Reading a Nanobody Interface: Mutations Against a Bacterial PC4 C-Terminal Domain Protein

The surface covered by the binder in this tutorial is a patch of strands and the loops beside them, where greasy and aromatic side chains sit among charged ones. It belongs to a bacterial protein with the C-terminal domain of the transcriptional coactivator p15 (PC4), a family best known for binding single-stranded DNA. The binder is a nanobody, a single antibody domain that usually reaches its target through three loops, CDR1, CDR2 and CDR3.

Target sequence: MRFEFERSATEKLVIEDTEYKGRELVTLRIYFLADNEEWLPTKKGVTFKREQLEEVLAALTKIKNGG

Starting binder sequence: QVQLVESGGGLVQAGGSLRLSCAASGRTDSVFAYGWFRQAQGKEREFVATIIVINGNTYYTNSVKGRFTISRDDATNTVYLQMNSLKPEDTAIYYCAALPDGSDTPVAGLSGDDYWGQGTQVTVSS

In silico complex, binder last:
């Protein structure tokens, strides 16, 4: 699954899952619109194990609710 | 630290093919992507191709699309650049790069955090 969120005319946040070496991973990464109109990943991102997803969601929920 | 060793460069006639290899070793678990860049005499180092480690997605500069293919063997941690239909304009030193997370630069950009091999010369005669 892949989700994209516009940040500007030339940047988007991409959230996606993937599998690598038998591990399920979740990635959040900034993509940049290059001069040739192709979206390229930047080196700015984070990848974490799918098993950490509940902790990440709990933290984001607390942030959304203001604490 | 990541060590990169390129091989496979040489002299080839226009229209010919060449395959570059890059053996990566060391602390490669933090590498987001591997790439090939090239530098012609008197010019800046430029992006050629990139492959993303975890999903295998590839990106190419426009002038090599359809002619060059980047690939990676995960078992040996070796990155390849298959170069077909070579033109004199492809003459350059080709550098393998390991691109860790941490900078705002796209995978086509240069960063002080990137790791580089020593380069391998590719010369295409007309």
């Amino acid at each position: 699954m892949r989700f994209e969120f516009e940040r500007s005319a030339t940047e988007k946040l991409v959230i996606e899952d993937t599998e690598y070496k038998g591990r399920e991973l979740v990635t959040l990464r900034i993509y940049f619109l290059a001069d040739n109109e192709e979206w390229l990943p930047t080196k700015k991102g984070v990848t974490f194990k799918r098993e950490q997803l509940e902790e990440v969601l709990a933290a984001l929920t607390k942030i959304k609710n203001g604490g | 630290q990541v060590q990169l060793v390129e091989s496979g460069g040489g002299l080839v006639q226009a229209g010919g093919s060449l395959r570059l290899s890059c053996a990566a070793s060391g602390r490669t678990d933090s590498v987001f992507a591997y790439g090939w860049f090239r530098q012609a005499q008197g010019k800046e180092r430029e992006f050629v191709a990139t492959i993303i480690v975890i999903n295998g997605n590839t990106y190419y500069t426009n002038s090599v699309k359809g002619r060059f293919t980047i690939s990676r063997d995960d078992a040996t941690n070796t990155v390849y650049l298959q170069m077909n239909s070579l033109k004199p304009e492809d003459t350059a030193i080709y550098y393998c790069a390991a691109l860790p997370d941490g900078s705002d630069t796209p995978v086509a950009g240069l960063s002080g955090d990137d790791y580089w091999g020593q380069g391998t010369q590719v010369t295409v005669s007309s």

Residues are numbered sequentially along each chain as shown, not by an antibody scheme. On the target, the strands of the patch offer E16, T18, E19, Y20, L25, T27, R29, Y31, F32, E38, W39, L40, P41, G45 and T47, and its loops offer K21, N36, T42, K43 and K44.

Everything below, structures and effects alike, comes from a structural model: likely, perhaps, but not verified by experiment.

Each mutant starts from the best design so far. At the outset that is the starting binder, which the model cannot place on the target with confidence, so its contacts are unknown. Try to guess each answer before reading it.

1. Q: Three mutations come together: Y59A in CDR2, and L99I and S111T in CDR3. The old residues have no reliable contacts to report. Could this mutant give the binder a tighter hold on the target?

A: No, a looser hold is predicted, and the starting binder remains the best design so far. The new residues have no dependable contacts either. Losing the large aromatic ring of Y59 may be part of the cost, but the three mutations cannot be separated.

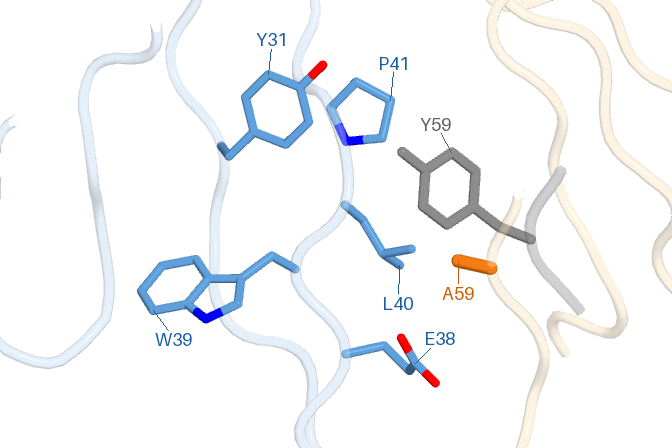
Close-up of Y59A, with the old side chain in gray, the new one in orange, and the target's Y31, E38, W39, L40 and P41 in blue. In every panel, a dashed line is a polar contact in that particular model; some don't hold up in repeat predictions, and the text doesn't count them.

2. Q: G109E stands alone, replacing a CDR3 glycine, which has no side chain to speak of, with a long acidic residue. What G109 touches is unknown. Is the mutant predicted to strengthen or weaken binding to the target?

A: Predicted to weaken it, so G109 stays. The placement is still uncertain, and no contact explains the result.

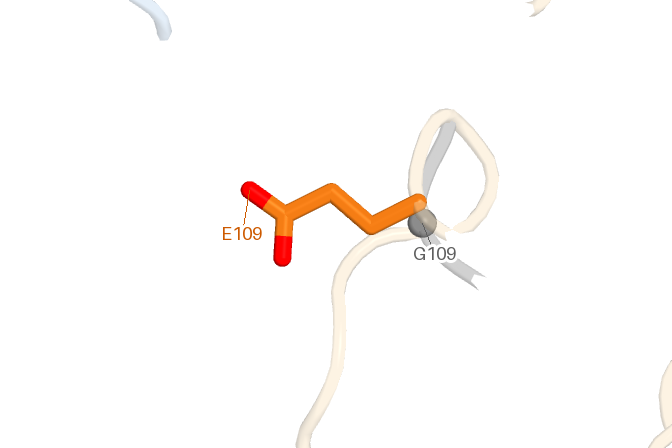
Close-up of G109E, with no target residue close enough to be drawn.

3. Q: Say we engineer I52N into CDR2, and D104N and P106D into CDR3. Again, the old contacts are unresolved. Gain, loss, or no real change in binding?

A: A predicted loss, and none of the three is kept. The new contacts are unresolved too. One possibility is that polar N52 suits its surroundings less well than greasy I52, though the other two mutations may matter as much.

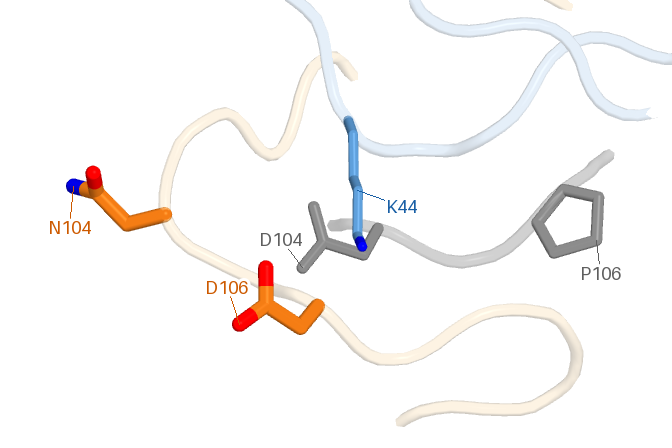
Close-up of P106D and D104N, with the old binder laid onto the new pose and the target's K44 drawn.

4. Q: I54V trims a CDR2 side chain slightly, while G102A and T105V make two CDR3 positions more nonpolar. No trusted contacts exist for the old residues. Could these mutations give the binder a tighter hold on the target?

A: No, the predicted hold is looser, and the starting binder carries on unchanged. With no confident placement before or after, the contacts cannot say which mutation is responsible.

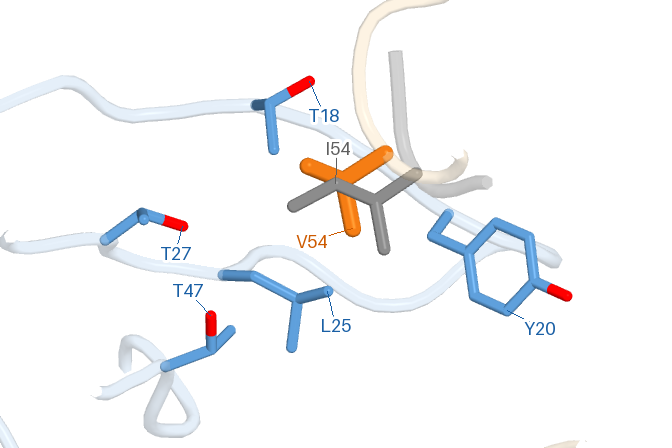
Close-up of I54V, with the target's T18, Y20, L25, T27 and T47 drawn.

5. Q: G102A returns, now with A108L and L110F, so all three changes add bulk to CDR3. The old residues' contacts are still unknown. Is this mutant predicted to strengthen or weaken binding to the target?

A: Predicted to weaken it; nothing is carried forward. The new contacts are equally unclear. Extra bulk may fit poorly in this loop, but that is only an inference.

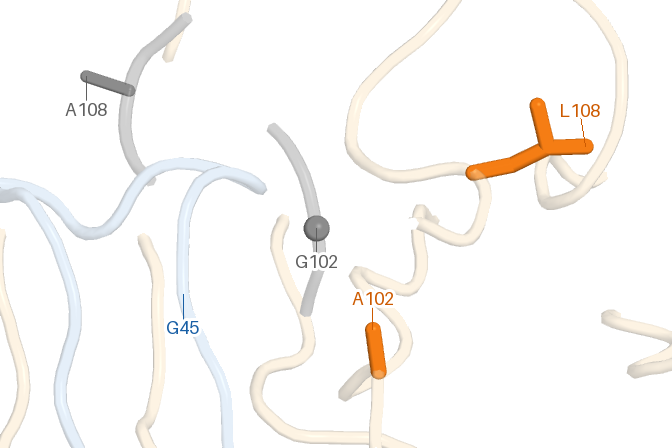
Close-up of G102A and A108L, with the old binder laid onto the new pose and the target's G45 drawn.

6. Q: Now CDR3 takes G102D, G109Y and S111W: one acid and two large aromatics in place of three small residues. None of the old residues has a settled contact. Gain, loss, or no real change in binding?

A: Loss, according to the prediction, and the starting binder is still the best design so far. No reliable contacts appear. Crowding by the large rings is a plausible reason, not a demonstrated one.

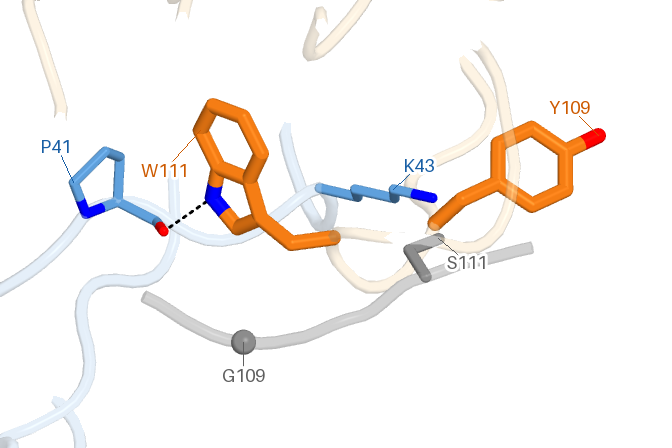
Close-up of G109Y and S111W, with the old binder laid onto the new pose and the target's P41 and K43 drawn.

7. Q: D101E is a single, gentle mutation in CDR3. It keeps the negative charge and lengthens the side chain; what D101 touches is unknown. Could it give the binder a tighter hold on the target?

A: Yes, a tighter hold is predicted, and E101 is carried forward. The model now places the binder well enough to show E101 in a salt bridge with the target's R29. The longer acid may reach this partner more easily, since the charge itself has not changed.

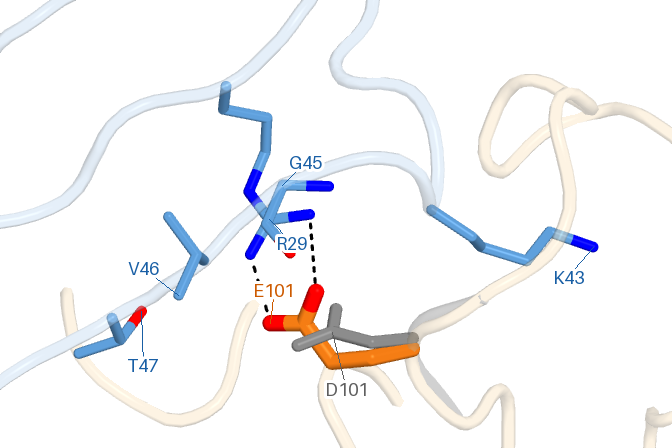
Close-up of D101E, with the target's R29, K43, G45, V46 and T47 drawn.

8. Q: With contacts now visible, consider F32I in CDR1, I54T in CDR2 and L99D in CDR3. The binder's F32 rests against the target's R29, P41 and K43, I54 against T18 and Y20, and L99 against K43. Is this mutant predicted to strengthen or weaken binding to the target?

A: Predicted to weaken it greatly, so all three old residues stay. The confident placement disappears, and the contacts with it. Two of the mutations put polar or charged groups where greasy ones sat, and the third removes an aromatic ring; together these probably cost much of the nonpolar contact.

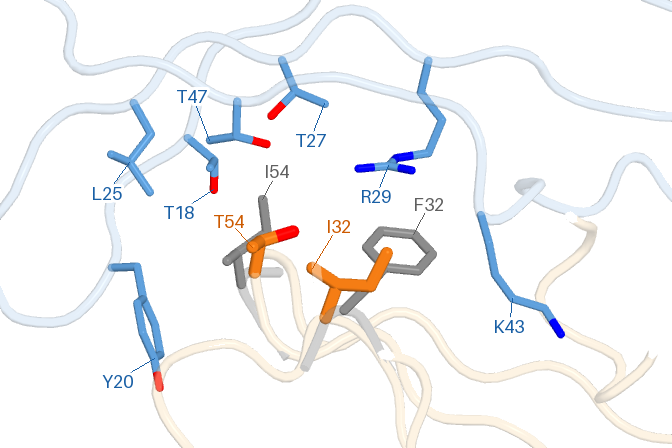
Close-up of I54T and F32I, with the mutant laid onto the earlier design's pose and the target's T18, Y20, L25, T27, R29, K43 and T47 drawn.

9. Q: P100D changes one CDR3 residue that only grazes the target's K43. Say we engineer this acid into the binder. Gain, loss, or no real change in binding?

A: A large predicted loss, and P100 is retained. The binder can no longer be placed confidently. So slight a contact does not explain so large an effect, and an acid near a lysine might even have been expected to help.

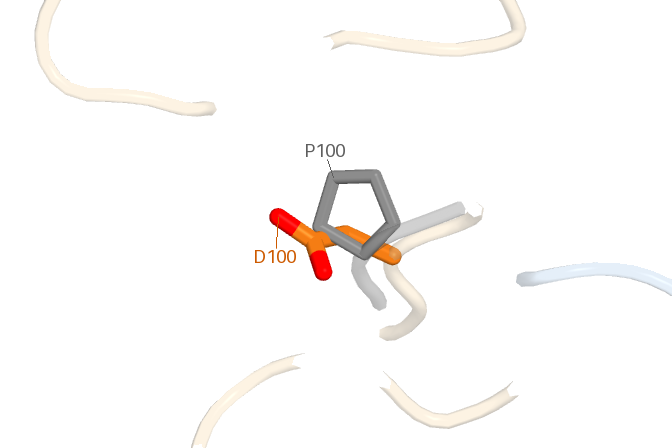
Close-up of P100D, with the mutant laid onto the earlier design's pose and no target residue close enough to be drawn.

10. Q: Two CDR2 mutations pair up: I54L, between greasy residues of the same size, and Y59H, from a large ring to a smaller, more polar one. I54 lies against the target's T18 and Y20, and Y59 against L40 and P41. Could the pair give the binder a tighter hold on the target?

A: No, a far looser hold is predicted, and both old residues remain. Neither replacement has a contact that can be trusted. The smaller, more polar ring may fill the space beside L40 and P41 less well, but I54L could share the blame.

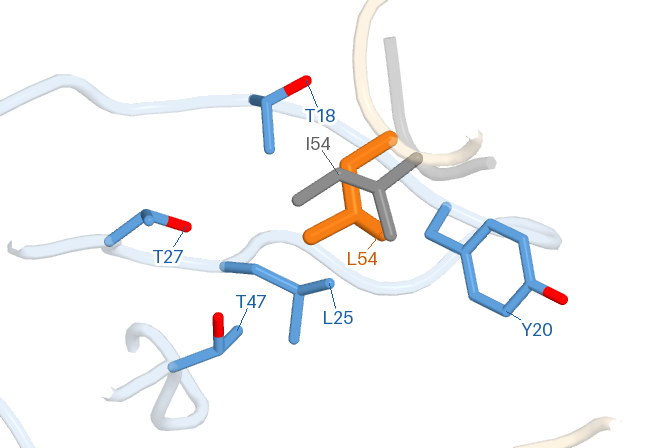
Close-up of I54L, with the target's T18, Y20, L25, T27 and T47 drawn.

11. Q: T105K, G109E and L110P rework CDR3 around the target's K43. T105 hydrogen-bonds to K43 through both its backbone and its side chain, G109 does so through its backbone, and L110 makes slight contact. Is this mutant predicted to strengthen or weaken binding to the target?

A: Predicted to strengthen it, so K105, E109 and P110 join E101 in the best design so far. K105 keeps only the backbone bond, E109 keeps its own, and P110 still just brushes K43. Elsewhere, S103 now lies against K43 and S111 hydrogen-bonds to it. The acid at 109 may suit this positive loop, but G109E alone looked unfavorable in the starting binder, so no single mutation earns the credit.

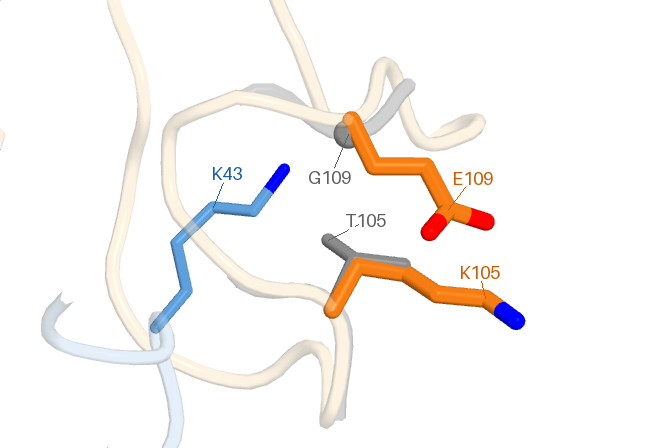
Close-up of T105K and G109E, with the target's K43 drawn.

12. Q: V53M and I54Y enlarge two CDR2 side chains, and K105Y swaps a charge for a ring in CDR3. V53 sits against the target's Y20, I54 against T18 and Y20, and K105 shares a backbone hydrogen bond with K43. Gain, loss, or no real change in binding?

A: A large loss is predicted, and nothing is kept. The placement becomes uncertain, along with all three sets of contacts. The larger CDR2 side chains may not fit where V53 and I54 did, though K105Y cannot be ruled out as a cause.

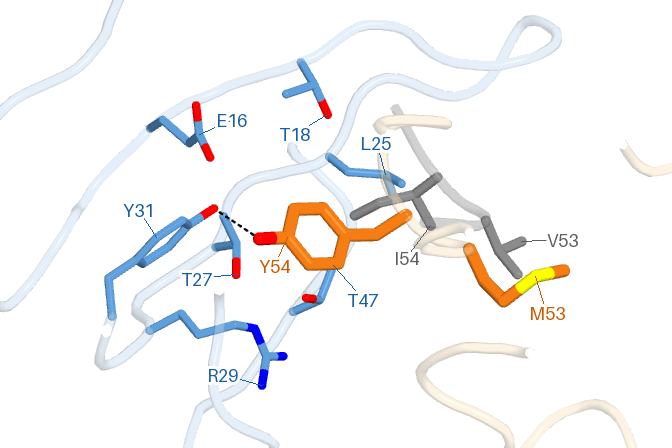
Close-up of I54Y and V53M, with the target's E16, T18, L25, T27, R29, Y31 and T47 drawn.

13. Q: I54T in CDR2 joins E101D and A108P in CDR3. I54 covers the target's T18 and Y20, E101 holds R29 in a salt bridge, and A108 just meets L40. Could this mutant give the binder a tighter hold on the target?

A: No, the predicted hold is much looser, and the old residues stay. No dependable contact survives at any of the three positions. Polar T54 probably covers Y20 less well than I54, but the result alone does not single it out.

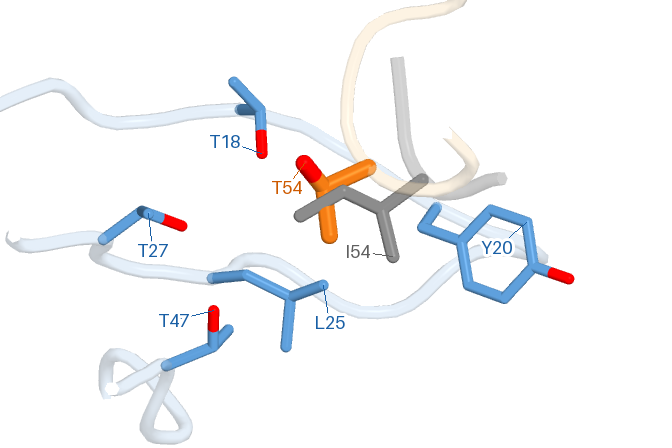
Close-up of I54T, with the target's T18, Y20, L25, T27 and T47 drawn.

14. Q: Now E101D is tested by itself. E101 forms the salt bridge with the target's R29, and aspartate is shorter but equally charged. Is this mutant predicted to strengthen or weaken binding to the target?

A: Neither; predicted binding stays about the same, and E101 is kept. D101 also pairs with R29, although the binder's F32 and S103 no longer rest against K43. In this design the negative charge seems to matter more than its exact reach. It also suggests that the previous mutant's loss comes mainly from I54T, A108P or both.

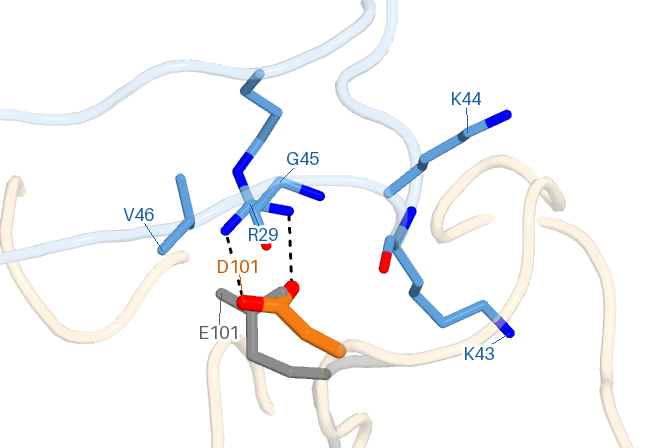
Close-up of E101D, with the target's R29, K43, K44, G45 and V46 drawn.

15. Q: P110M places a longer, flexible side chain in CDR3, where P110 makes only slight contact with the target's K43. Say we engineer it into the binder. Gain, loss, or no real change in binding?

A: Loss, the model predicts, so P110 remains. M110 brushes K43 just as lightly, so the contacts do not explain the drop.

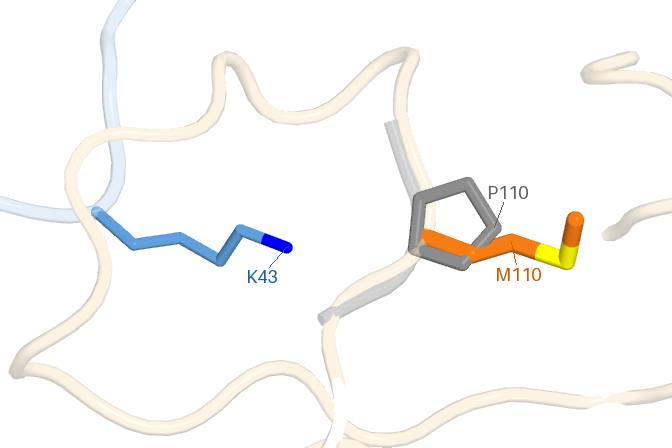
Close-up of P110M, with the target's K43 drawn.

16. Q: Y59H in CDR2 comes back, this time with K105T and P110A in CDR3. Y59 lies against the target's L40 and P41, K105 bonds backbone to backbone with K43, and P110 touches K43 lightly. Could these mutations give the binder a tighter hold on the target?

A: No, a far looser hold is predicted, and the best design so far is unchanged. None of the new residues has a reliable contact. As before, the smaller, more polar ring at 59 is a reasonable suspect, but it is not isolated.

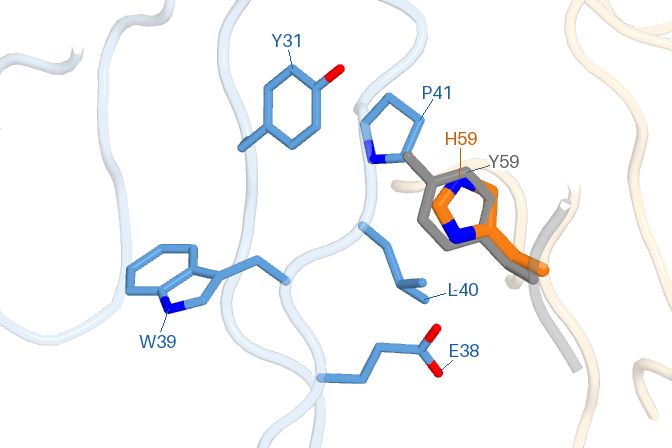
Close-up of Y59H, with the target's Y31, E38, W39, L40 and P41 drawn.

17. Q: S103T and S111R replace two small CDR3 serines. S103 lies against the target's K43 and shares a backbone hydrogen bond with K44, while S111 hydrogen-bonds to K43. Is this mutant predicted to strengthen or weaken binding to the target?

A: Predicted to weaken it greatly, so both serines stay. The confident placement is lost. Bringing the bulky, positive R111 close to positive K43 is likely unfavorable, though S103T may contribute.

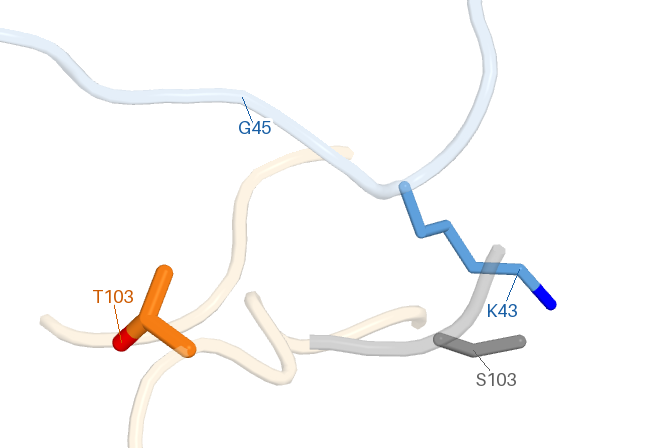
Close-up of S103T, with the mutant laid onto the earlier design's pose and the target's K43 and G45 drawn.

18. Q: I52V shaves a little off a greasy CDR2 side chain, and A108S adds a small polar group in CDR3. I52 rests against the target's P41, and A108 barely meets L40. Gain, loss, or no real change in binding?

A: A predicted gain, and both V52 and S108 are carried forward. Yet V52 meets P41 more lightly than I52 did, and S108 touches L40 no more than before. The contacts do not explain the improvement, nor show which mutation brings it.

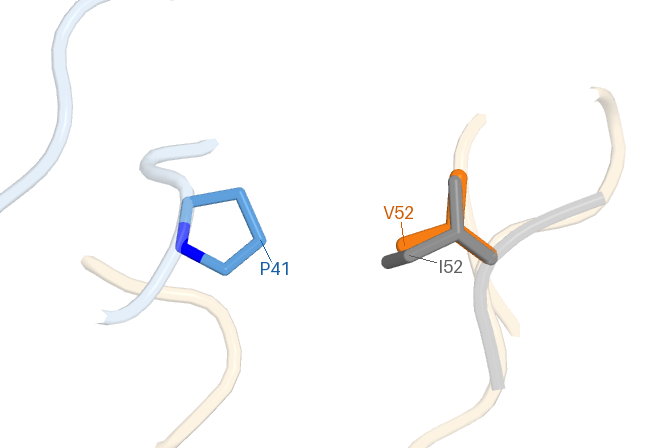
Close-up of I52V, with the target's P41 drawn.

19. Q: V53H, alone in CDR2, replaces a small greasy residue with a polar ring. V53 sits against the target's Y20. Could it give the binder a tighter hold on the target?

A: No, a looser hold is predicted, and V53 stays. The backbone of H53 now hydrogen-bonds to the target's R23, and the binder's D74 leans on K21, but I54 loses its contacts with T18 and Y20. The new contacts probably do not repay the lost nonpolar ones.

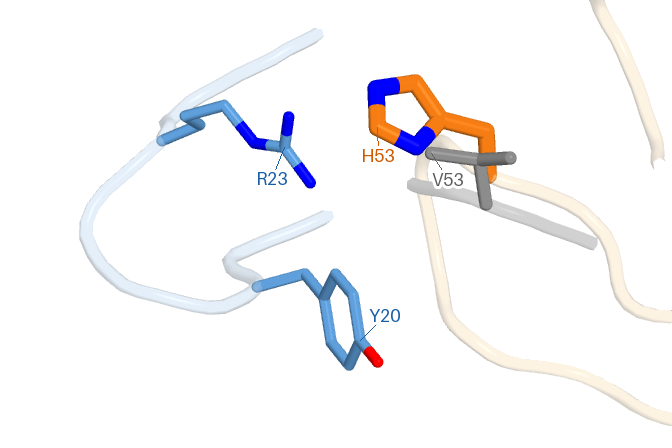
Close-up of V53H, with the target's Y20 and R23 drawn.

The overall best is therefore the mutant that added I52V and A108S, which also carries D101E, T105K, G109E and L110P. It is predicted to bind far better than the starting binder, with moderate confidence in its interface.

Final binder sequence: QVQLVESGGGLVQAGGSLRLSCAASGRTDSVFAYGWFRQAQGKEREFVATIVVINGNTYYTNSVKGRFTISRDDATNTVYLQMNSLKPEDTAIYYCAALPEGSDKPVSEPSGDDYWGQGTQVTVSS

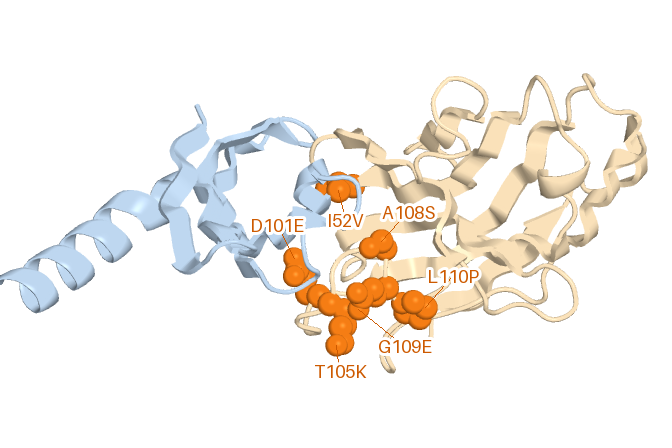
The whole final complex, with the target in pale blue, the binder in pale orange, and the side chains that differ from the start as orange spheres.

What does this target want from a binder? The predictions favor a greasy CDR2 set against its strands. V53 and I54 cover Y20, with I54 also reaching T18 and L25, and Y59 covers L40 and P41. Keep these residues: V53H weakens predicted binding by itself, and every mutant that changes I54 or Y59 does worse, though always alongside other mutations. In CDR1, F32 serves R29, P41 and K43 with its aromatic ring.

Position 101 wants a negative charge for R29. Glutamate brings the first gain, and aspartate later does about as well.

Around K43 and K44, the predictions favor a compact CDR3 that bonds largely through its backbone, as G102, S103, K105 and E109 do. Small S111 adds a hydrogen bond to K43, and L99 gives K43 a greasy neighbor. Larger replacements at 102, 103 and 111 appear only in losing mutants, so their separate costs are unknown. P100 and P110 are best left alone, since P100D and P110M each weaken predicted binding on their own. E109 is favored only in company with K105 and P110.

At the edges, the framework residues N62, K65 and D74 meet N36, E38, and Y20 with K21, respectively. No mutation tests them, so keeping them is simply the cautious choice.

Above all, the predictions advise against polar or oversized side chains in the greasy CDR2 patch, and against added bulk or positive charge at S111, beside K43.